Side-chain requirements of a minibinder against a Rhodococcus PhoU domain-containing protein

The helical face of this PhoU domain-containing protein from Rhodococcus posed a mixed chemical problem. Leucines and isoleucines alternated with glycines and alanines, and charged residues, most of them acidic, lay among them. A binder had to cover an uneven nonpolar surface while accommodating groups that are costly to remove from water.

The target sequence was: MDLQEIANEVDKAGDQLIRFGMKLLDEGRRLESIANDIRYERLHPTTLGGTINDVRSLARDAECEIDDAASIIARVPYGDVSYG

The starting minibinder, 90 residues long, met it through helices 1 and 4 and had this sequence: MDELRAAVDILLDAAAEKFGVTDDEAMPESRPEGLQAAIDRFDALRSSGMSRSEAFASLSPSDQADYLRAVGSLVSRKLNRIADDLERLA

The predicted pose of the binder on its target:
């Protein structure tokens, strides 16, 4: 793997982790709002279908997207970045 | 590597703040032996006083990858538990 390929792979891993972290923050904020609405009986439970689907999708992505980034990190050759 | 470290900070902050993935809730059953060793090394660094960012940066690349996979598994389990709870309401 040459230096350009290594740089591109590290950029890919970083972007995947940042994007997923942003999804977690956004969904977490939404869930906090929904939890409060449930706690104070302001939300009709039958309107939760979209949220449930989003949470399930994010759960599936948590392993897949992070595993992709982890695989890239494991392949970065700290001692092999320079060659003839 | 600085950009990767920043990305990991964002991910770990989100996981900790919104879903309770913290040092105190380390899950021993996430993945087979290799992942648990990385979790144990991370936890030891945290117990010594390091921040999450410092502890992660101190791991070898292999341990960094294993720790991230453990985090992903834990986040996935917590999200599915939340979805299950919401389904009971619906």
């Amino acid at each position: 793997m040459d230096l350009q390929e290594i740089a591109n792979e590290v950029d890919k891993a970083g972007d995947q982790l940042i994007r997923f972290g942003m999804k977690l923050l956004d969904e977490g904020r939404r869930l906090e709002s929904i939890a409060n609405d449930i706690r104070y009986e302001r939300l009709h439970p039958t309107t939760l279908g979209g949220t449930i689907n989003d949470v399930r999708s994010l759960a599936r992505d948590a392993e897949c997207e992070i595993d992709d980034a982890a695989s890239i990190i494991a392949r970065v050759p700290y001692g092999d970045v320079s060659y003839g | 590597m600085d950009e990767l470290r920043a990305a990991v900070d964002i991910l770990l902050d989100a996981a900790a703040e919104k879903f309770g993935v913290t040092d105190d809730e380390a899950m021993p059953e996430s993945r087979p032996e290799g992942l648990q060793a990385a979790i144990d090394r991370f936890d030891a660094l945290r117990s010594s006083g390091m921040s999450r960012s410092e502890a992660f940066a101190s791991l070898s690349p292999s341990d960094q990858a294993d720790y991230l996979r453990a985090v992903g598994s834990l986040v996935s389990r917590k999200l599915n538990r939340i979805a299950d709870d919401l389904e009971r309401l619906a």

All structures and effects on binding described here were computed by a predictive model, and none was measured in a laboratory. Each design added one binder mutation to the incumbent, the best design so far, and only a mutation that improved on the incumbent was carried forward.

(1) The first mutation was V to T at position 75, in helix 4, where valine lay against target L24 and A62. Its predicted consequence for complex formation was negligible. Threonine kept both contacts, probably because it shares the branched shape of valine.

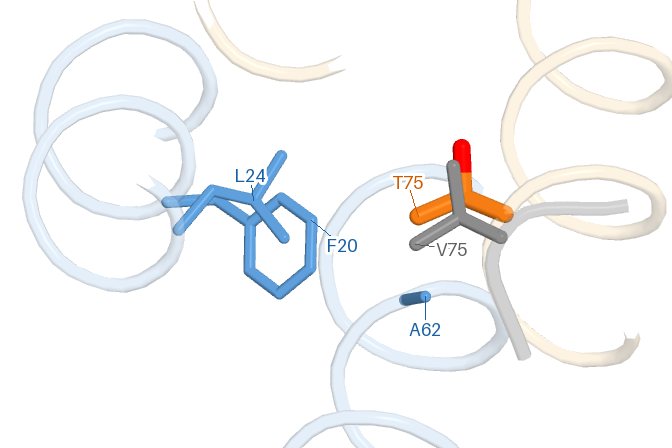
V to T at position 75, with the old side chain in gray, the new in orange, and target F20, L24 and A62 in blue. In every panel, a dashed line is a polar contact in that particular model; a bond that most other predictions lack is treated as absent in the text.

(2) Near the end of helix 4, L to Y at position 89 replaced a leucine touching target I38 and L48. The mutation was predicted to leave affinity about the same. Tyrosine met the same partners, suggesting room for a ring but no reward for one.

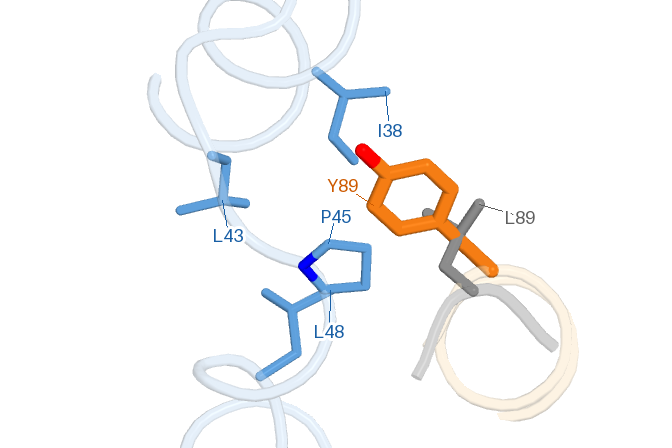
L to Y at position 89, beside target I38, L43, P45 and L48.

(3) N to D at position 80 altered a helix 4 residue that was hydrogen-bonded to target R56. With the incumbent as the baseline, computed affinity stayed level. Aspartate formed a salt bridge with R56, whose attraction may have been offset by the cost of desolvating a charge.

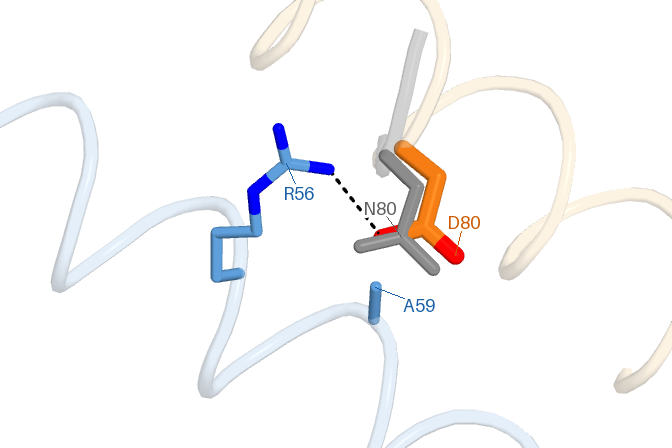
N to D at position 80, with target R56 and A59.

(4) F to G at position 19 removed a helix 1 ring that rested on target L24 and L31. Judged against the incumbent, the modelled hold on the target was looser. Glycine found no stable partner. Binder L11 gained target L17, but binder A7 and K18 lost target G14 and L25, respectively. The ring probably helped seat the helix, although the flexibility of glycine may also have contributed.

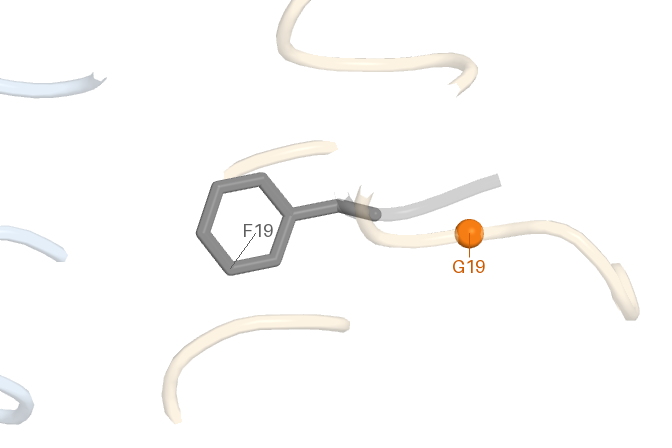
F to G at position 19, with the previous binder superimposed on the new pose.

(5) A to G at position 7 deleted a helix 1 methyl group that contacted target G14 and I18. So mutated, the binder was expected to bind more strongly, and it became the incumbent. Glycine only grazed target G14, L17 and I18, but its neighbours gained contacts: the backbone of binder M1 hydrogen-bonded to target D11, binder E3 met D11, and binder L4 reached target G14. Removing the methyl apparently let the helices approach more closely.

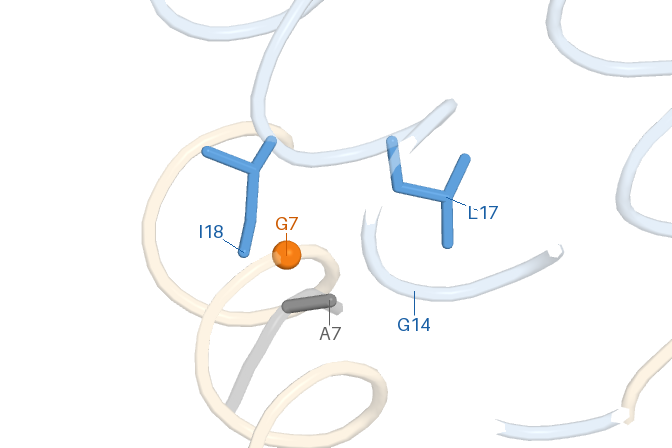
A to G at position 7, opposite target G14, L17 and I18.

(6) R to A at position 69 truncated a helix 4 arginine that formed a salt bridge with target D67, touched A70 and hydrogen-bonded to S71. Predicted binding held. Alanine made only marginal contact with target I66, D67 and A70, implying that the polar interactions of arginine had brought little net benefit.

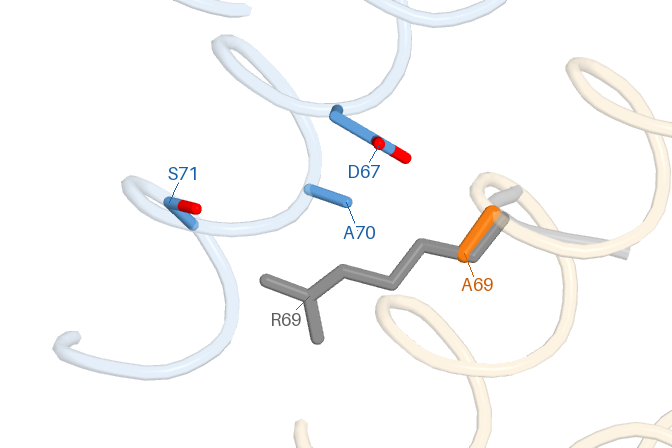
R to A at position 69, with target D67, A70 and S71.

(7) R to Y at position 69 exchanged the same arginine, the partner of target D67, A70 and S71, for an aromatic residue. This made no appreciable difference to modelled complex formation. Tyrosine lay against D67 and A70 and kept a hydrogen bond to S71, again suggesting that the salt bridge was dispensable.

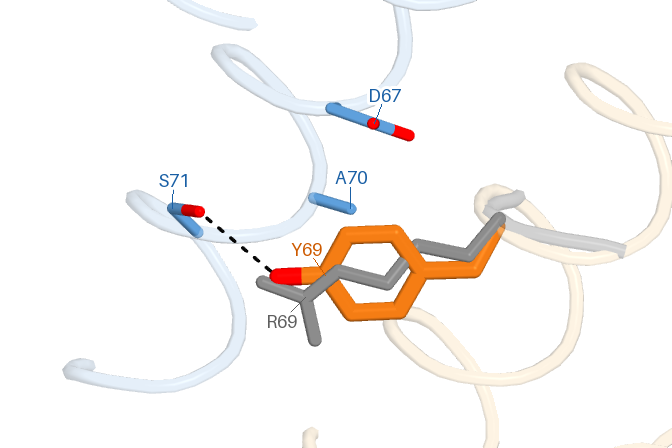
R to Y at position 69, facing target D67, A70 and S71.

(8) L to Y at position 68 enlarged a helix 4 residue seated against target L17 and A70. The mutation severely compromised predicted affinity. Tyrosine retained L17 but traded A70 for target I66 and I73. Binder M1 lost its hydrogen bond to target D11, while binder A6 and F19 parted from target I18 and G28, respectively. These scattered losses suggested that the ring had disturbed the seating of helix 1.

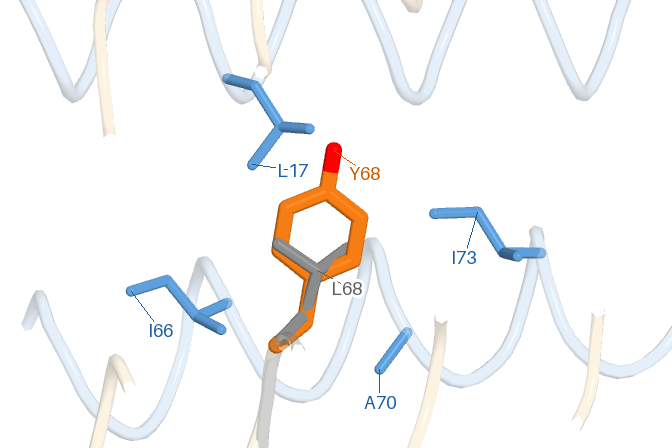
L to Y at position 68, among target L17, I66, A70 and I73.

(9) A to V at position 83 added bulk where helix 4 met target V55 and R56. Computed affinity remained near the incumbent's baseline. Valine kept both partners and seemed to be accommodated, although contacts lapsed between binder L4 and target I73, binder P61 and target Y78, and binder N80 and target R56.

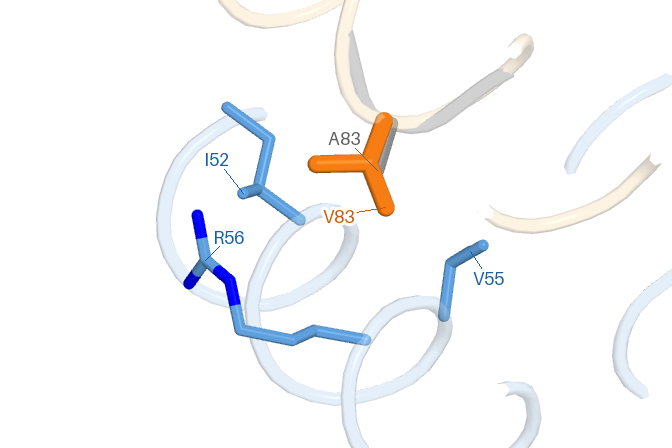
A to V at position 83, near target I52, V55 and R56.

(10) A to F at position 14 placed a ring where a helix 1 alanine adjoined target L24 and L25. The variant's predicted hold was looser than the incumbent's. Phenylalanine touched both leucines, but binder K18 lost target L25, and target D11 lost its hydrogen bond to binder M1 and its packing with binder E3. The ring may have propped the helix away from the target.

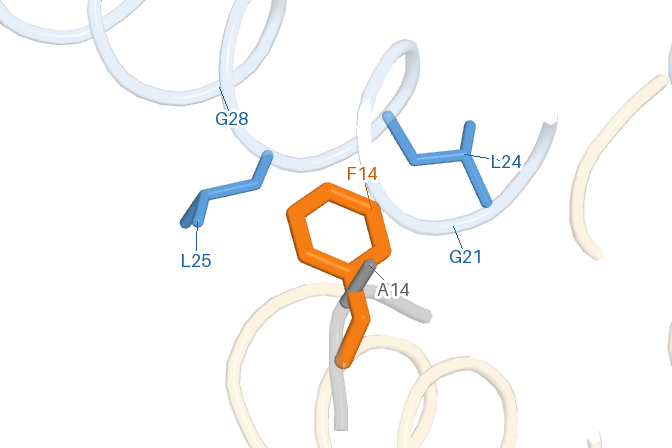
A to F at position 14, with target G21, L24, L25 and G28.

(11) K to A at position 18 shortened a helix 1 lysine that ran along target L25 and G28 and formed a salt bridge with E32. The resulting binder was expected to bind less strongly. Alanine scarcely reached target L24, L25 and G28. Either the charge or the long aliphatic chain could have mattered, since both were removed together.

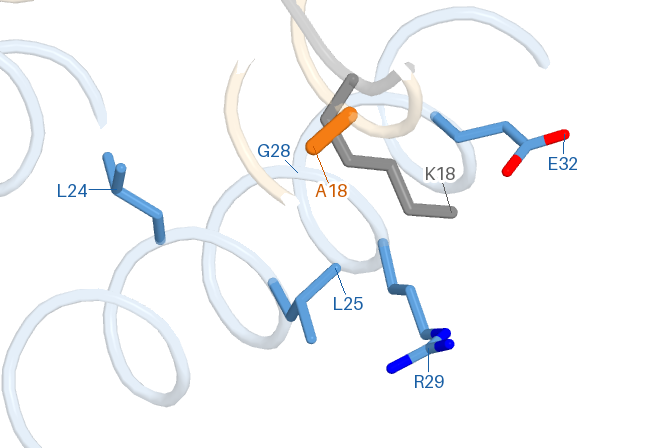
K to A at position 18, with target L24, L25, G28, R29 and E32.

(12) A to R at position 14 substituted a long, charged side chain for the alanine beside target L24 and L25. Modelled binding worsened. Arginine added target G21 to those contacts, and binder L86 gained target L48, but binder A6, K18 and F19 lost target I18, L25 and G28, respectively. As with phenylalanine, excess size was the likely cause.

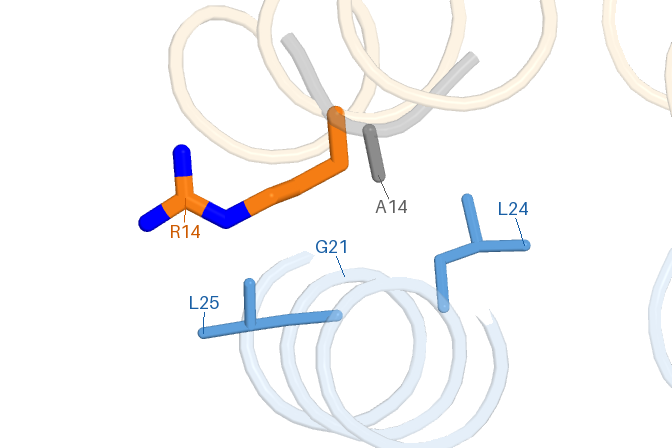
A to R at position 14, beside target G21, L24 and L25.

(13) N to Y at position 80 replaced the asparagine hydrogen-bonded to target R56. The computed consequence for complex formation was neither a clear gain nor a loss. Tyrosine rested on target A59 instead. Binder I10 gained target M22, whereas binder L11, P61 and E87 lost target F20, Y78 and I52, respectively. A polar link from this position to R56 thus appeared optional.

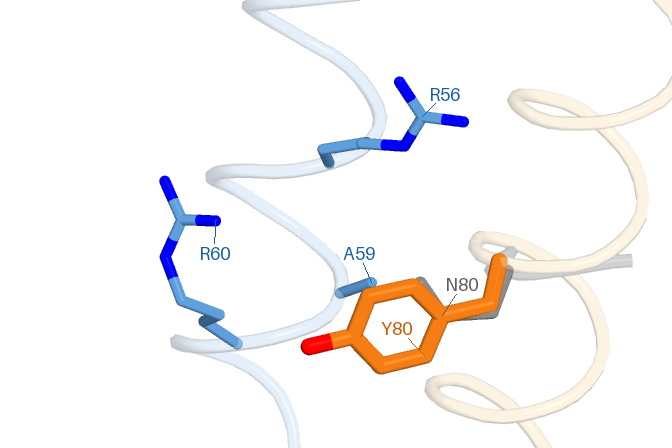
N to Y at position 80, near target R56, A59 and R60.

(14) E to D at position 3 shortened a helix 1 glutamate that touched target D11, G14 and I18, with its charge near those of D11 and D15. The mutation spared predicted affinity without improving it. Aspartate gave up the packing yet remained near D11, so some repulsion presumably persisted.

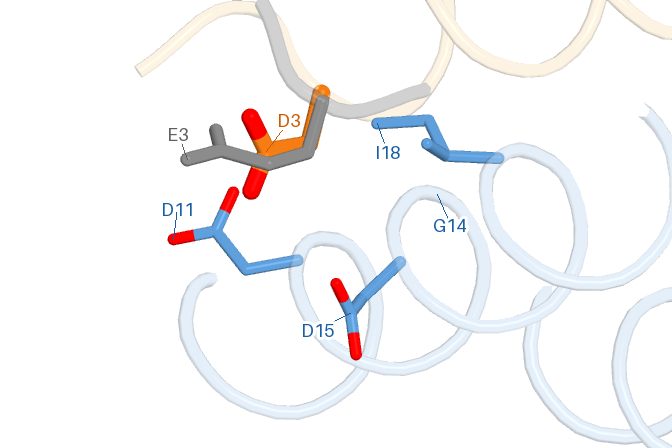
E to D at position 3, with target D11, G14, D15 and I18.

(15) G to L at position 7 introduced a side chain where glycine had only brushed target G14, L17 and I18. Computed affinity fell far below the incumbent's baseline. Leucine contacted G14 and I18, but binder M1 and E3 both lost their interactions with target D11. The ordering of glycine, then alanine, then leucine suggested that any side chain here acted as a spacer.

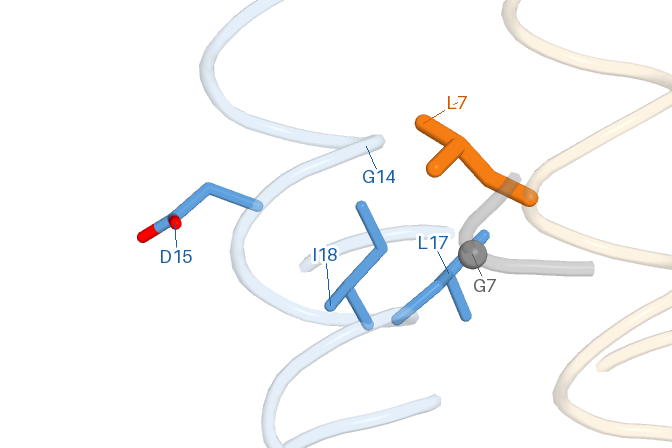
G to L at position 7, opposite target G14, D15, L17 and I18.

(16) I to L at position 10 changed the branching of a helix 1 residue lying on target I18 and G21. Against the incumbent, the modelled hold was neither firmer nor looser. Leucine kept both partners and added target L25, perhaps balancing the loss of contact between binder A6 and target I18.

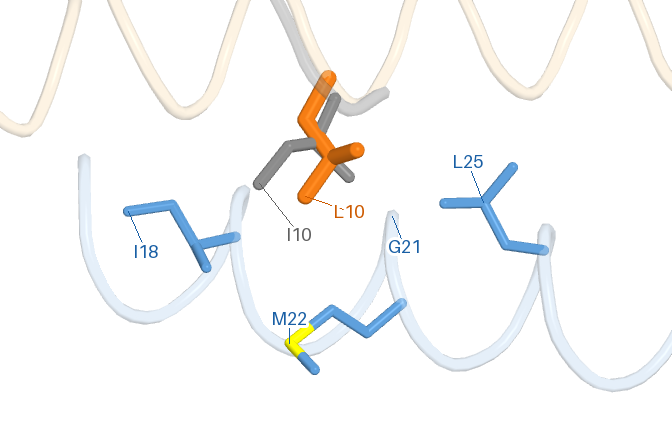
I to L at position 10, with target I18, G21, M22 and L25.

(17) A to W at position 14 put the largest side chain in place of the alanine contacting target L24 and L25. This binder was predicted to bind less strongly. Tryptophan retained only L25, and binder M1, E3 and K18 lost the same contacts as in the phenylalanine design. Three larger residues had now fared worse here, pointing to a shortage of space.

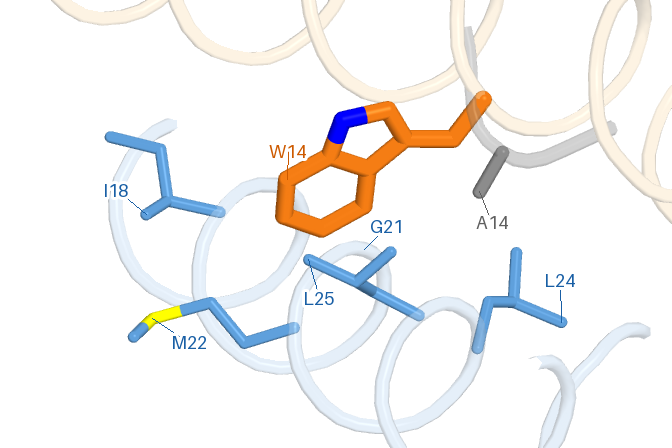
A to W at position 14, among target I18, G21, M22, L24 and L25.

(18) E to R at position 3 reversed the charge of the glutamate that touched target D11, G14 and I18 and lay near D15. Predicted binding improved, and the design became the incumbent. Arginine lay against D11 and formed a salt bridge with D15, although binder M1 lost its backbone hydrogen bond to D11. Because aspartate had changed little, the gain probably came from turning repulsion into attraction.

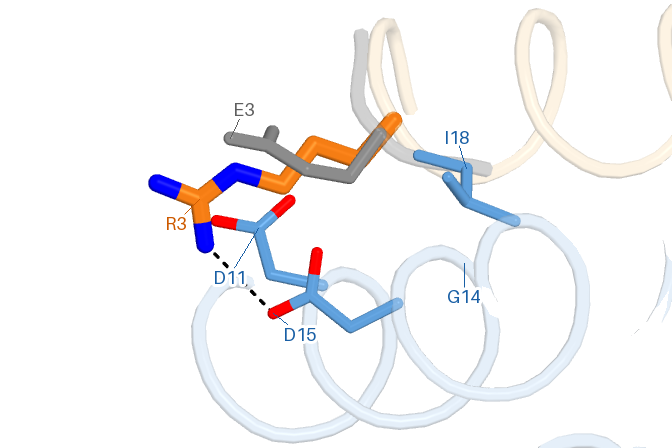
E to R at position 3, facing target D11, G14, D15 and I18.

(19) M to S at position 1, in the amino-terminal loop, replaced a methionine resting on target Y78. The predicted consequence for complex formation was a gain, and the mutation was retained. Serine hydrogen-bonded to target D11, plausibly securing the end of the chain. The gain came despite binder L4, P61 and I82 losing target I73, Y78 and V55, respectively.

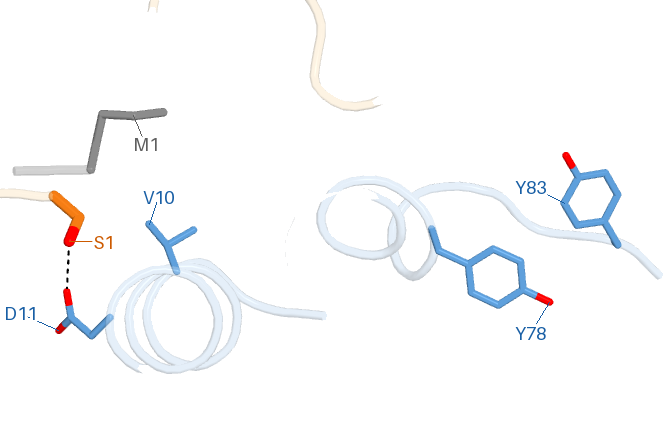
M to S at position 1, with target V10, D11, Y78 and Y83.

The best design combined A to G at position 7, E to R at position 3 and M to S at position 1. It was predicted to bind far better than the starting minibinder, and its interface was modelled with confidence.

Its sequence was: SDRLRAGVDILLDAAAEKFGVTDDEAMPESRPEGLQAAIDRFDALRSSGMSRSEAFASLSPSDQADYLRAVGSLVSRKLNRIADDLERLA

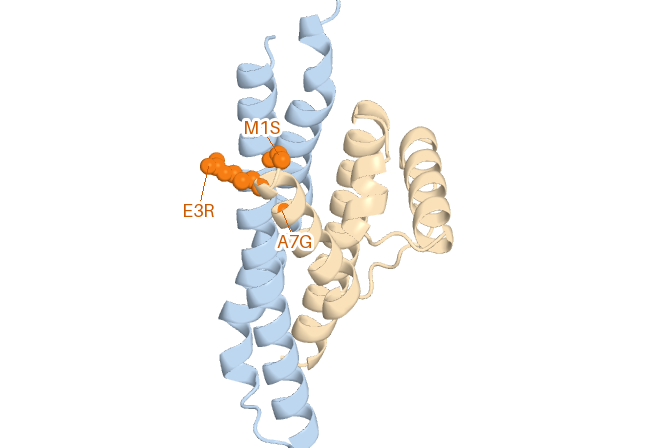
The final complex, with the target in pale blue, the binder in pale orange and the side chains that differ from the start as orange spheres.

Taken together, the predictions favored a binder whose helix 1 lay close to the target and complemented its acidic residues. This meant glycine at binder position 7, opposite target G14, and alanine at position 14, against target L24 and L25. Arginine at position 3 suited target D15, and a small hydrogen-bonding residue at position 1 suited target D11. The modelled interface also relied on the ring of binder F19 against target L24 and L31, the long cationic chain of binder K18 reaching target E32, and the aliphatic fit of binder L68 against target L17 and A70.

Binder positions 10, 69, 75, 80, 83 and 89 tolerated the substitutions tried, and an added contact or salt bridge did not by itself raise predicted affinity. The predictions argued against bulk at positions 7 and 14, tyrosine at 68, truncation at 18 or 19, and leaving a negative charge at position 3.